The target was a nucleotidyltransferase domain-containing protein from Eubacteriales: MPRHEYLKEKLPAVCHFFKNNERVLLALLFGSFGTPDMHFSSDIDIAVLLDEDISLMEELAISAELSILLGRDDIDLVLLRQAPVNVAYRALATGDIIYSRDPELVADFVEETLNLYLDFGLRLQEMDRDFDLSLKEAYGNGKW

The starting design was a 63-residue minibinder: MSKQSIKFIFEVMKLQQIYLKDKDPSKEFVKKSATNLKERIKSSGDHNDQALRMVQKLLKLVQ

In silico complex, binder last:
Amino acid sequence: MPRHEYLKEKLPAVCHFFKNNERVLLALLFGSFGTPDMHFSSDIDIAVLLDEDISLMEELAISAELSILLGRDDIDLVLLRQAPVNVAYRALATGDIIYSRDPELVADFVEETLNLYLDFGLRLQEMDRDFDLSLKEAYGNGKW
Amino acid sequence: MSKQSIKFIFEVMKLQQIYLKDKDPSKEFVKKSATNLKERIKSSGDHNDQALRMVQKLLKLVQ
């Protein structure tokens, strides 16, 4: 079941908000909200691709508007262009699209993120073969 | 670019994530699924070089 089913009554207002901000290219729902792994303290994770970087004050303004539109104060906003590549990749690979436009720009970002993730992942994997075994022996490589 | 082209790109991304998460257990599933996706992209009538390039890279990765 897509995550947006749980927010379906609110999504038209959210989509209208994104449509009126022409810098927004893509919005995703991701994380555990609306999945079988959901628990009562799960935040609503929203990832947004903008056509340029924004300031912290602008980010907080978007987060506040989303909280008002969704009627919730547990919105976690991720700016895909400014996020670490592993976070951006996870949002893209596991998220549900709730708004998009300018598909060529979105496709370029997705391809770039995929390429960067593979490049860093392959290099880290080569470095980490022995290091990963060392961490498992020293710390049990626990799941947190 | 069409909505179908964007859907193809995200399908490639999701298959790649399955492979990177599970590696050997998912290898045959991802290889077969990506081969089918490549054919769907080629036959769509709205050829998207990005989606085709991305699925070809995934197929190379899972070899």

The site was largely helical. Target L26, L92, I97, V106, V110 and L114 formed a hydrophobic surface, with Y89 and the G95 loop on one side and acidic D108 and E111 on the other. Binder helix 1 lay along this surface, while helix 3 met the acidic residues. All structures, and every gain, loss or tie described here, came from computation rather than measurement.

Given K57→F, predicted binding dropped relative to the starting design, the first working design. On binder helix 3, K57 had hydrogen-bonded to target N115 and rested against L118. A phenyl ring cannot make that bond and may have suited this partly polar spot poorly, though the variant had no reliable pose to inspect.

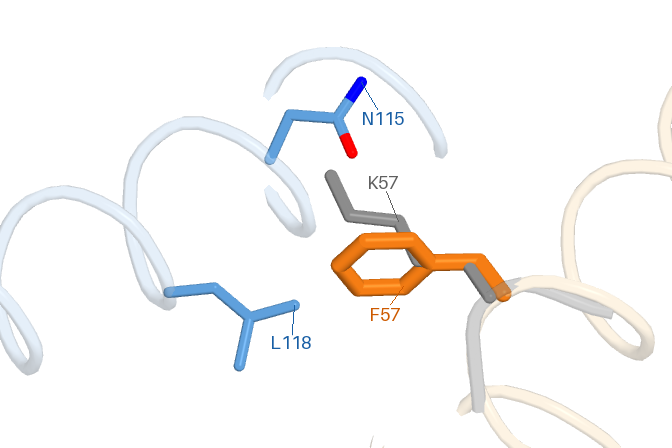
Binder K57→F beside target N115 and L118, with the old side chain gray, the new one orange and target residues blue. Each close-up shows one of several predicted models, with close polar atoms joined by dashes; a bond that most other predictions lack is treated as absent in the text.

The K57→R variant was predicted to engage the target about as strongly as the working design did. Arginine retains the charge and hydrogen-bonding ability that lysine had offered target N115, which may explain the tie, but its placement was uncertain. K57 stayed.

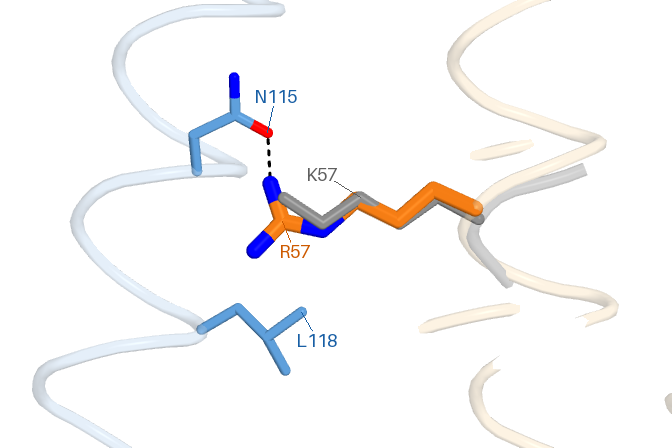
Binder K57→R near target N115 and L118.

The combination I6→L/Q17→H/K27→R/K57→Q greatly strengthened the modelled interaction and became the working design. On helix 1, L6 kept isoleucine's contacts with target P103, V106 and A107. H17 still lay against target Y89 and A93, but added contact with T94 and a hydrogen bond to Y89, while binder Q16 lost its own bond to that tyrosine. Binder F10 also reached target V106. Position 27, on helix 2, made no lasting contact before or after, and Q57 only grazed target N115, so the lysine's bond was evidently dispensable here. No single edit could be credited.

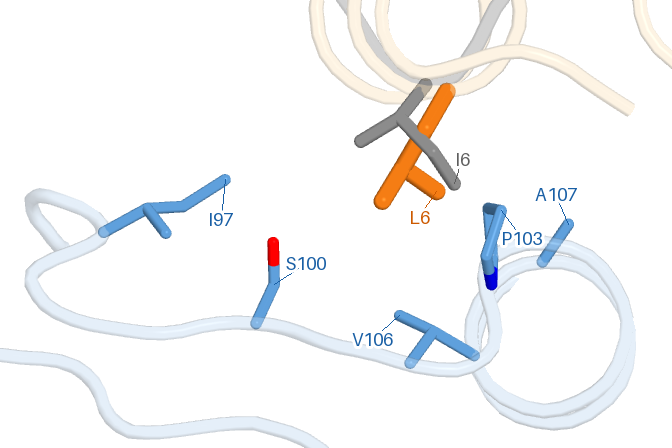
Binder I6→L among target I97, S100, P103, V106 and A107.

With Q50→D, computed binding fell sharply, and no dependable pose emerged. Q50, on helix 3, had hydrogen-bonded to target D108, E111 and the backbone of A107. Aspartate probably brought a repelling negative charge to this acidic patch.

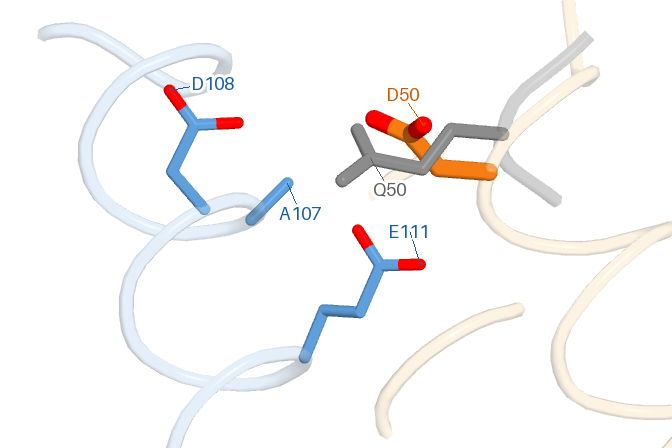
Binder Q50→D near target A107, D108 and E111.

The E28→D variant was expected to bind about as well as the working design. Neither acid at this helix 2 position of the binder touched the target consistently, so shortening it had little to disturb. The edit was not kept.

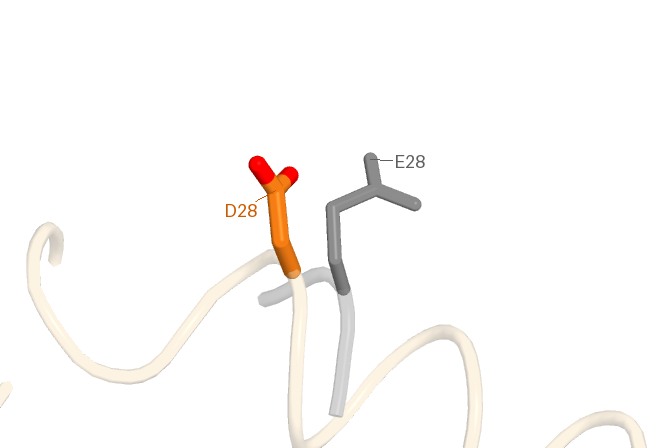
Binder E28→D, with no target residue close enough to be drawn.

The edit F10→K severely weakened the predicted interaction and left the binder's placement unresolved. F10, on helix 1, had nestled among target L26, L92, I97, V106 and V110. Burying a charge among these hydrophobic side chains would likely be costly.

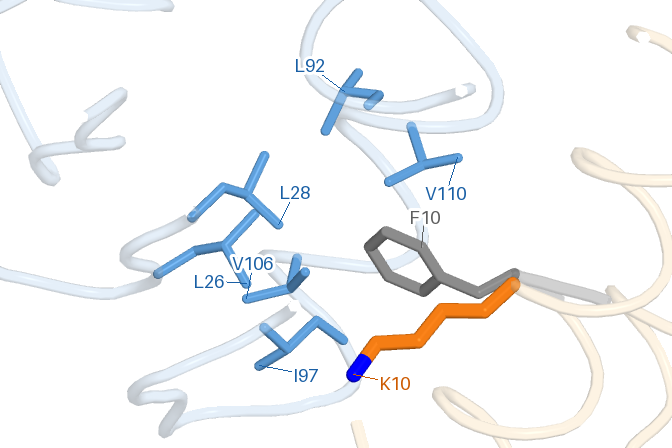
Binder F10→K, laid onto the earlier design's pose, among target L26, L28, L92, I97, V106 and V110.

Given I9→V/F10→Y/K14→H/Q50→R, predicted binding stayed roughly level, and the working design was unchanged. Helix 1 lost contacts: V9 held target V110 but not A107, Y10 no longer reached L26 or V106, and binder M13 left target Y89. Whereas K14 had bonded to the target backbone at A93 and G95, H14 bonded to and lay against A93 alone. R50, however, formed salt bridges with target E104, D108 and E111, which may have offset these losses.

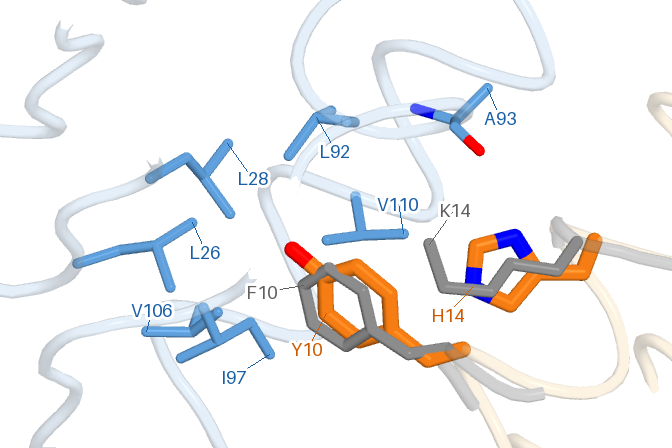
Binder F10→Y and K14→H near target L26, L92, A93, I97, V106 and V110.

The K14→M variant was predicted to hold the target far less strongly than the working design did, and its pose was doubtful. Methionine has a similar reach to lysine but lacks the amino group that had bonded to the backbone of target A93 and G95. This suggested that the position needed a hydrogen-bond donor.

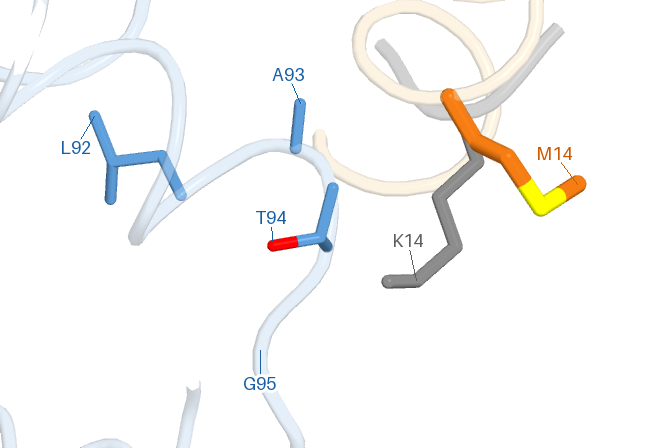
Binder K14→M beside target L92, A93, T94 and G95.

Together, M1→P/L6→M/H17→N/Q57→N greatly weakened the computed interaction, with no trustworthy pose. Binder M1, in the terminal loop, had covered target P103, E104 and A107, next to L6. Proline offers less reach, methionine is more flexible than leucine, and asparagine lacks the ring that H17 had laid against target Y89. Any of these might have mattered, as might shortening the peripheral Q57.

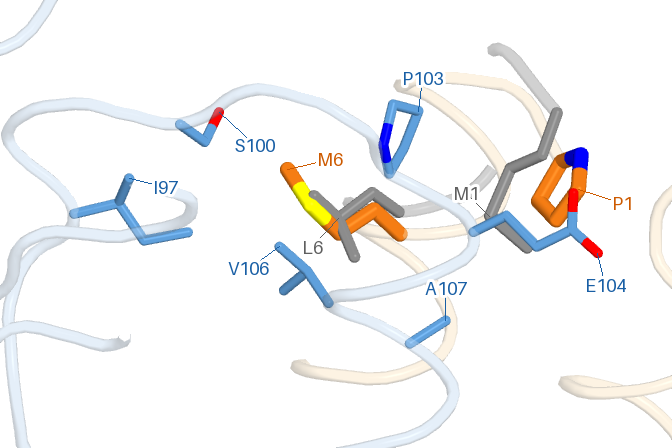
Binder L6→M and M1→P near target P103, E104, V106 and A107.

With L6→N, modelled binding dropped steeply, and the binder could not be placed with confidence. Leucine had covered target P103, V106 and A107. Asparagine is similar in size, so the likelier problem was a polar amide facing nonpolar side chains.

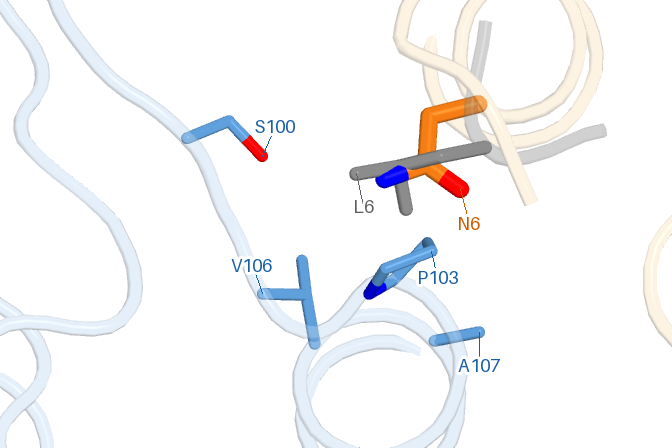
Binder L6→N near target S100, P103, V106 and A107.

The F10→Y variant was expected to engage the target much less strongly than the working design did, and it lacked a credible pose. The added hydroxyl may have crowded the hydrophobic pocket around target L92 and I97. Y10 had been tolerated in the earlier combination, albeit with fewer contacts, so its cost apparently depended on the accompanying edits.

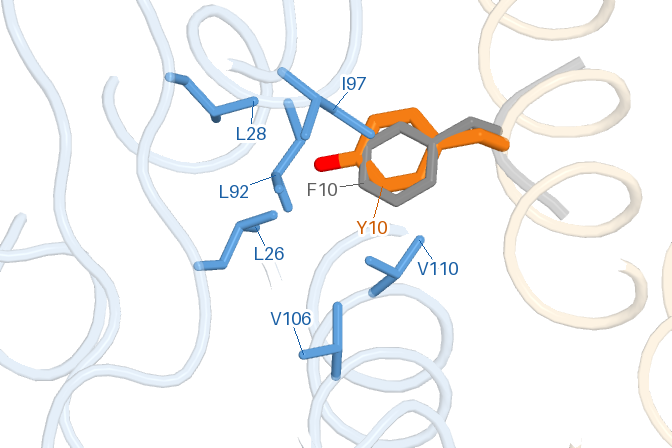
Binder F10→Y among target L26, L28, L92, I97, V106 and V110.

The edit Q50→I strengthened the predicted interaction and joined the working design. Isoleucine gave up glutamine's hydrogen bonds and instead fitted against target A107, D108 and E111, presumably using the nonpolar carbons of those side chains. Packing could apparently outweigh exposed hydrogen bonds, which compete with water. Binder K14 meanwhile lost its bond to target A93 but kept the one to G95.

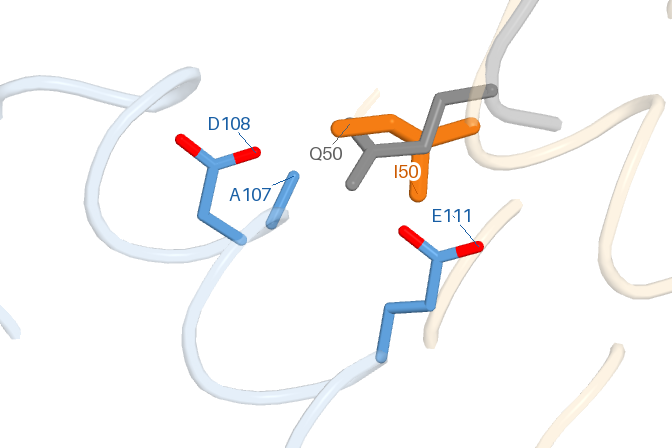
Binder Q50→I against target A107, D108 and E111.

Given F10→Y/K14→I/H17→I/Q57→T, computed binding fell heavily, and the pose became uncertain. The isoleucines removed the side chains that had bonded to target G95 and Y89, while Y10 again brought a hydroxyl to the pocket. These were plausible causes, but could not be separated from one another or from the change beside target N115.

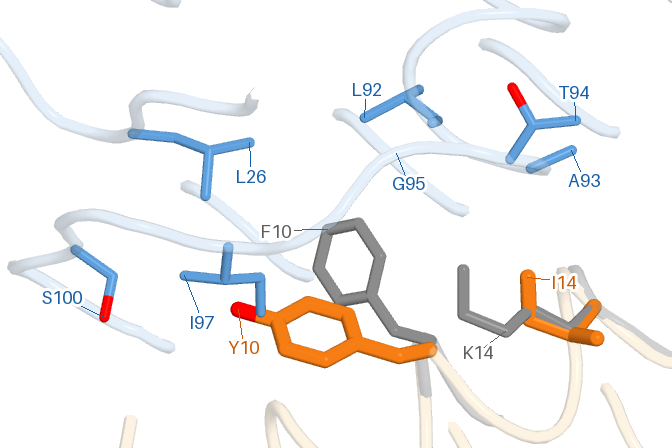
Binder F10→Y and K14→I, laid onto the earlier design's pose, near target L26, L92, A93, G95 and I97.

The L6→Y/I9→Q/M54→F/Q57→N variant was predicted to bind far more weakly than the working design, without a settled pose. Bulky rings replaced L6, by target P103 and V106, and helix 3's M54, by target E111 and L114. A polar amide replaced I9 over target A107 and V110, and position 57 was shortened. Crowding and lost hydrophobic contact may both have contributed.

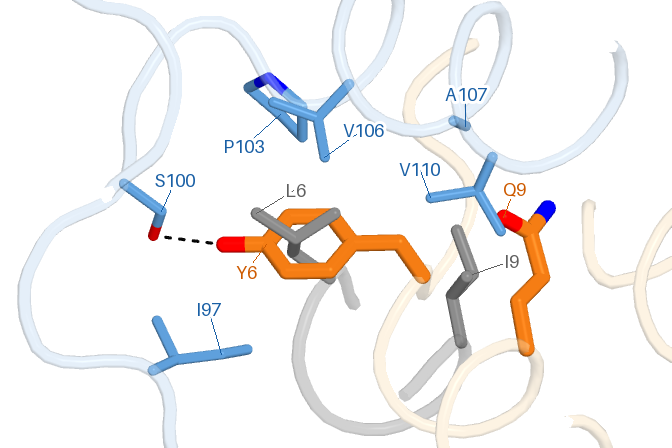
Binder L6→Y and I9→Q near target P103, V106, A107 and V110.

The set K3→Q/F10→M/M13→F/M54→I markedly weakened the modelled interaction and yielded no reliable pose. K3, early in helix 1, had bonded to the backbone of target S100, and M13 had fitted among target Y89, L92, A93, V110 and L114. Positions 10, 13 and 54 all stayed hydrophobic, hinting that shape mattered too, although the edit at position 3 could also have been responsible.

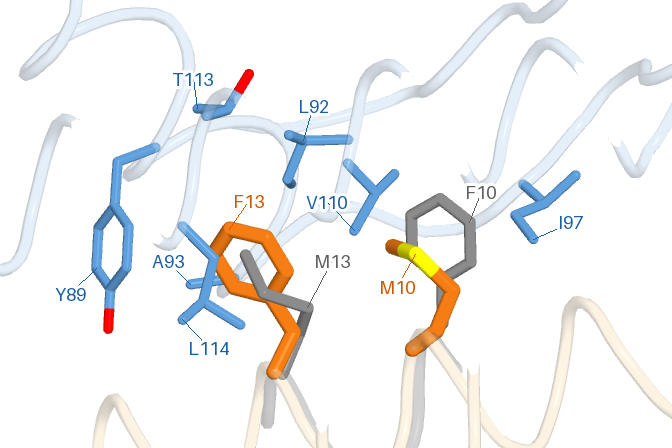
Binder M13→F and F10→M near target Y89, L92, A93, I97, V110 and L114.

With K3→R/F10→R/K14→R/R53→Y, predicted binding dropped sharply, and the arrangement of the complex was unclear. Arginines at 3 and 14 could in principle still bond to the target backbone. More suspect were the charge entering the F10 pocket and the loss of the salt bridge between R53, on helix 3, and target E111, though neither was isolated.

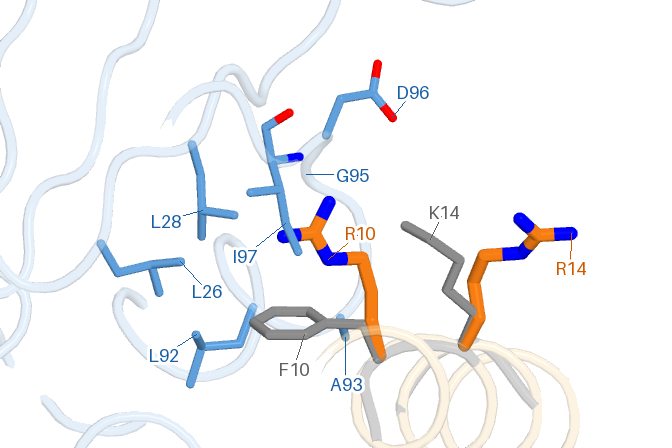
Binder F10→R and K14→R, laid onto the earlier design's pose, near target L26, L28, L92, A93, G95 and I97.

The I9→V variant was predicted to engage the target more strongly than the working design did, and replaced it. The smaller valine kept both target A107 and V110 in contact this time, and binder L20, farther along helix 1, gained contact with target Y89. The helix may have settled differently, though the local contacts did not explain the gain.

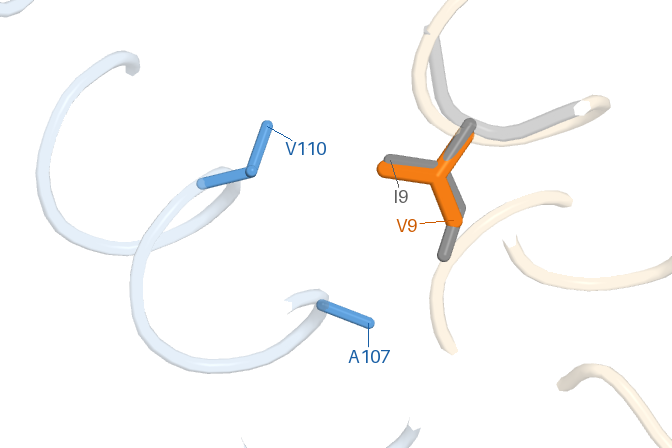
Binder I9→V against target A107 and V110.

The best design overall carried I6→L/I9→V/Q17→H/K27→R/Q50→I/K57→Q. It had a confidently modelled interface and far better predicted binding than the start. Its sequence was: MSKQSLKFVFEVMKLQHIYLKDKDPSREFVKKSATNLKERIKSSGDHNDIALRMVQQLLKLVQ

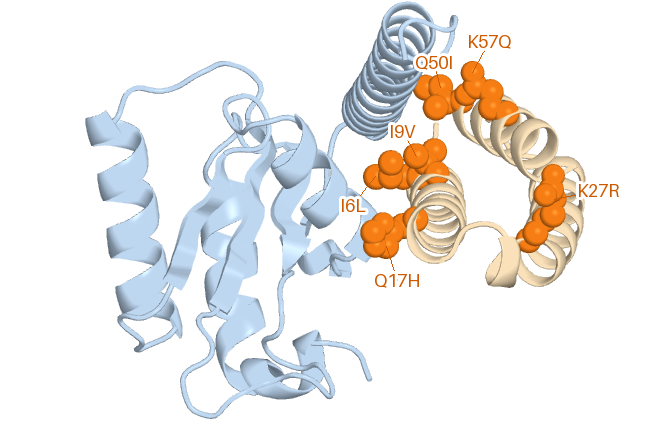
The final complex, with the target pale blue, the binder pale orange and side chains that differ from the start as orange spheres.

For this target, the predictions favored a hydrophobic face on binder helix 1: leucine at 6 over target P103 and V106, valine at 9 over A107 and V110, and phenylalanine at 10 in the pocket around L92 and I97. Binder M13 and L20 extended that face toward target L114 and L118, though neither was tested alone. Beside it, the favored design had hydrogen-bonding side chains, with K14 at the target's G95 backbone and H17 at its Y89. On helix 3, isoleucine at 50 was preferred against the target's acidic patch, while R53 paired with target E111. The substitutions to avoid were a polar residue at 6, a charge or an uncompensated hydroxyl at 10, a side chain unable to donate a hydrogen bond at 14, an acid at 50 and phenylalanine at 57.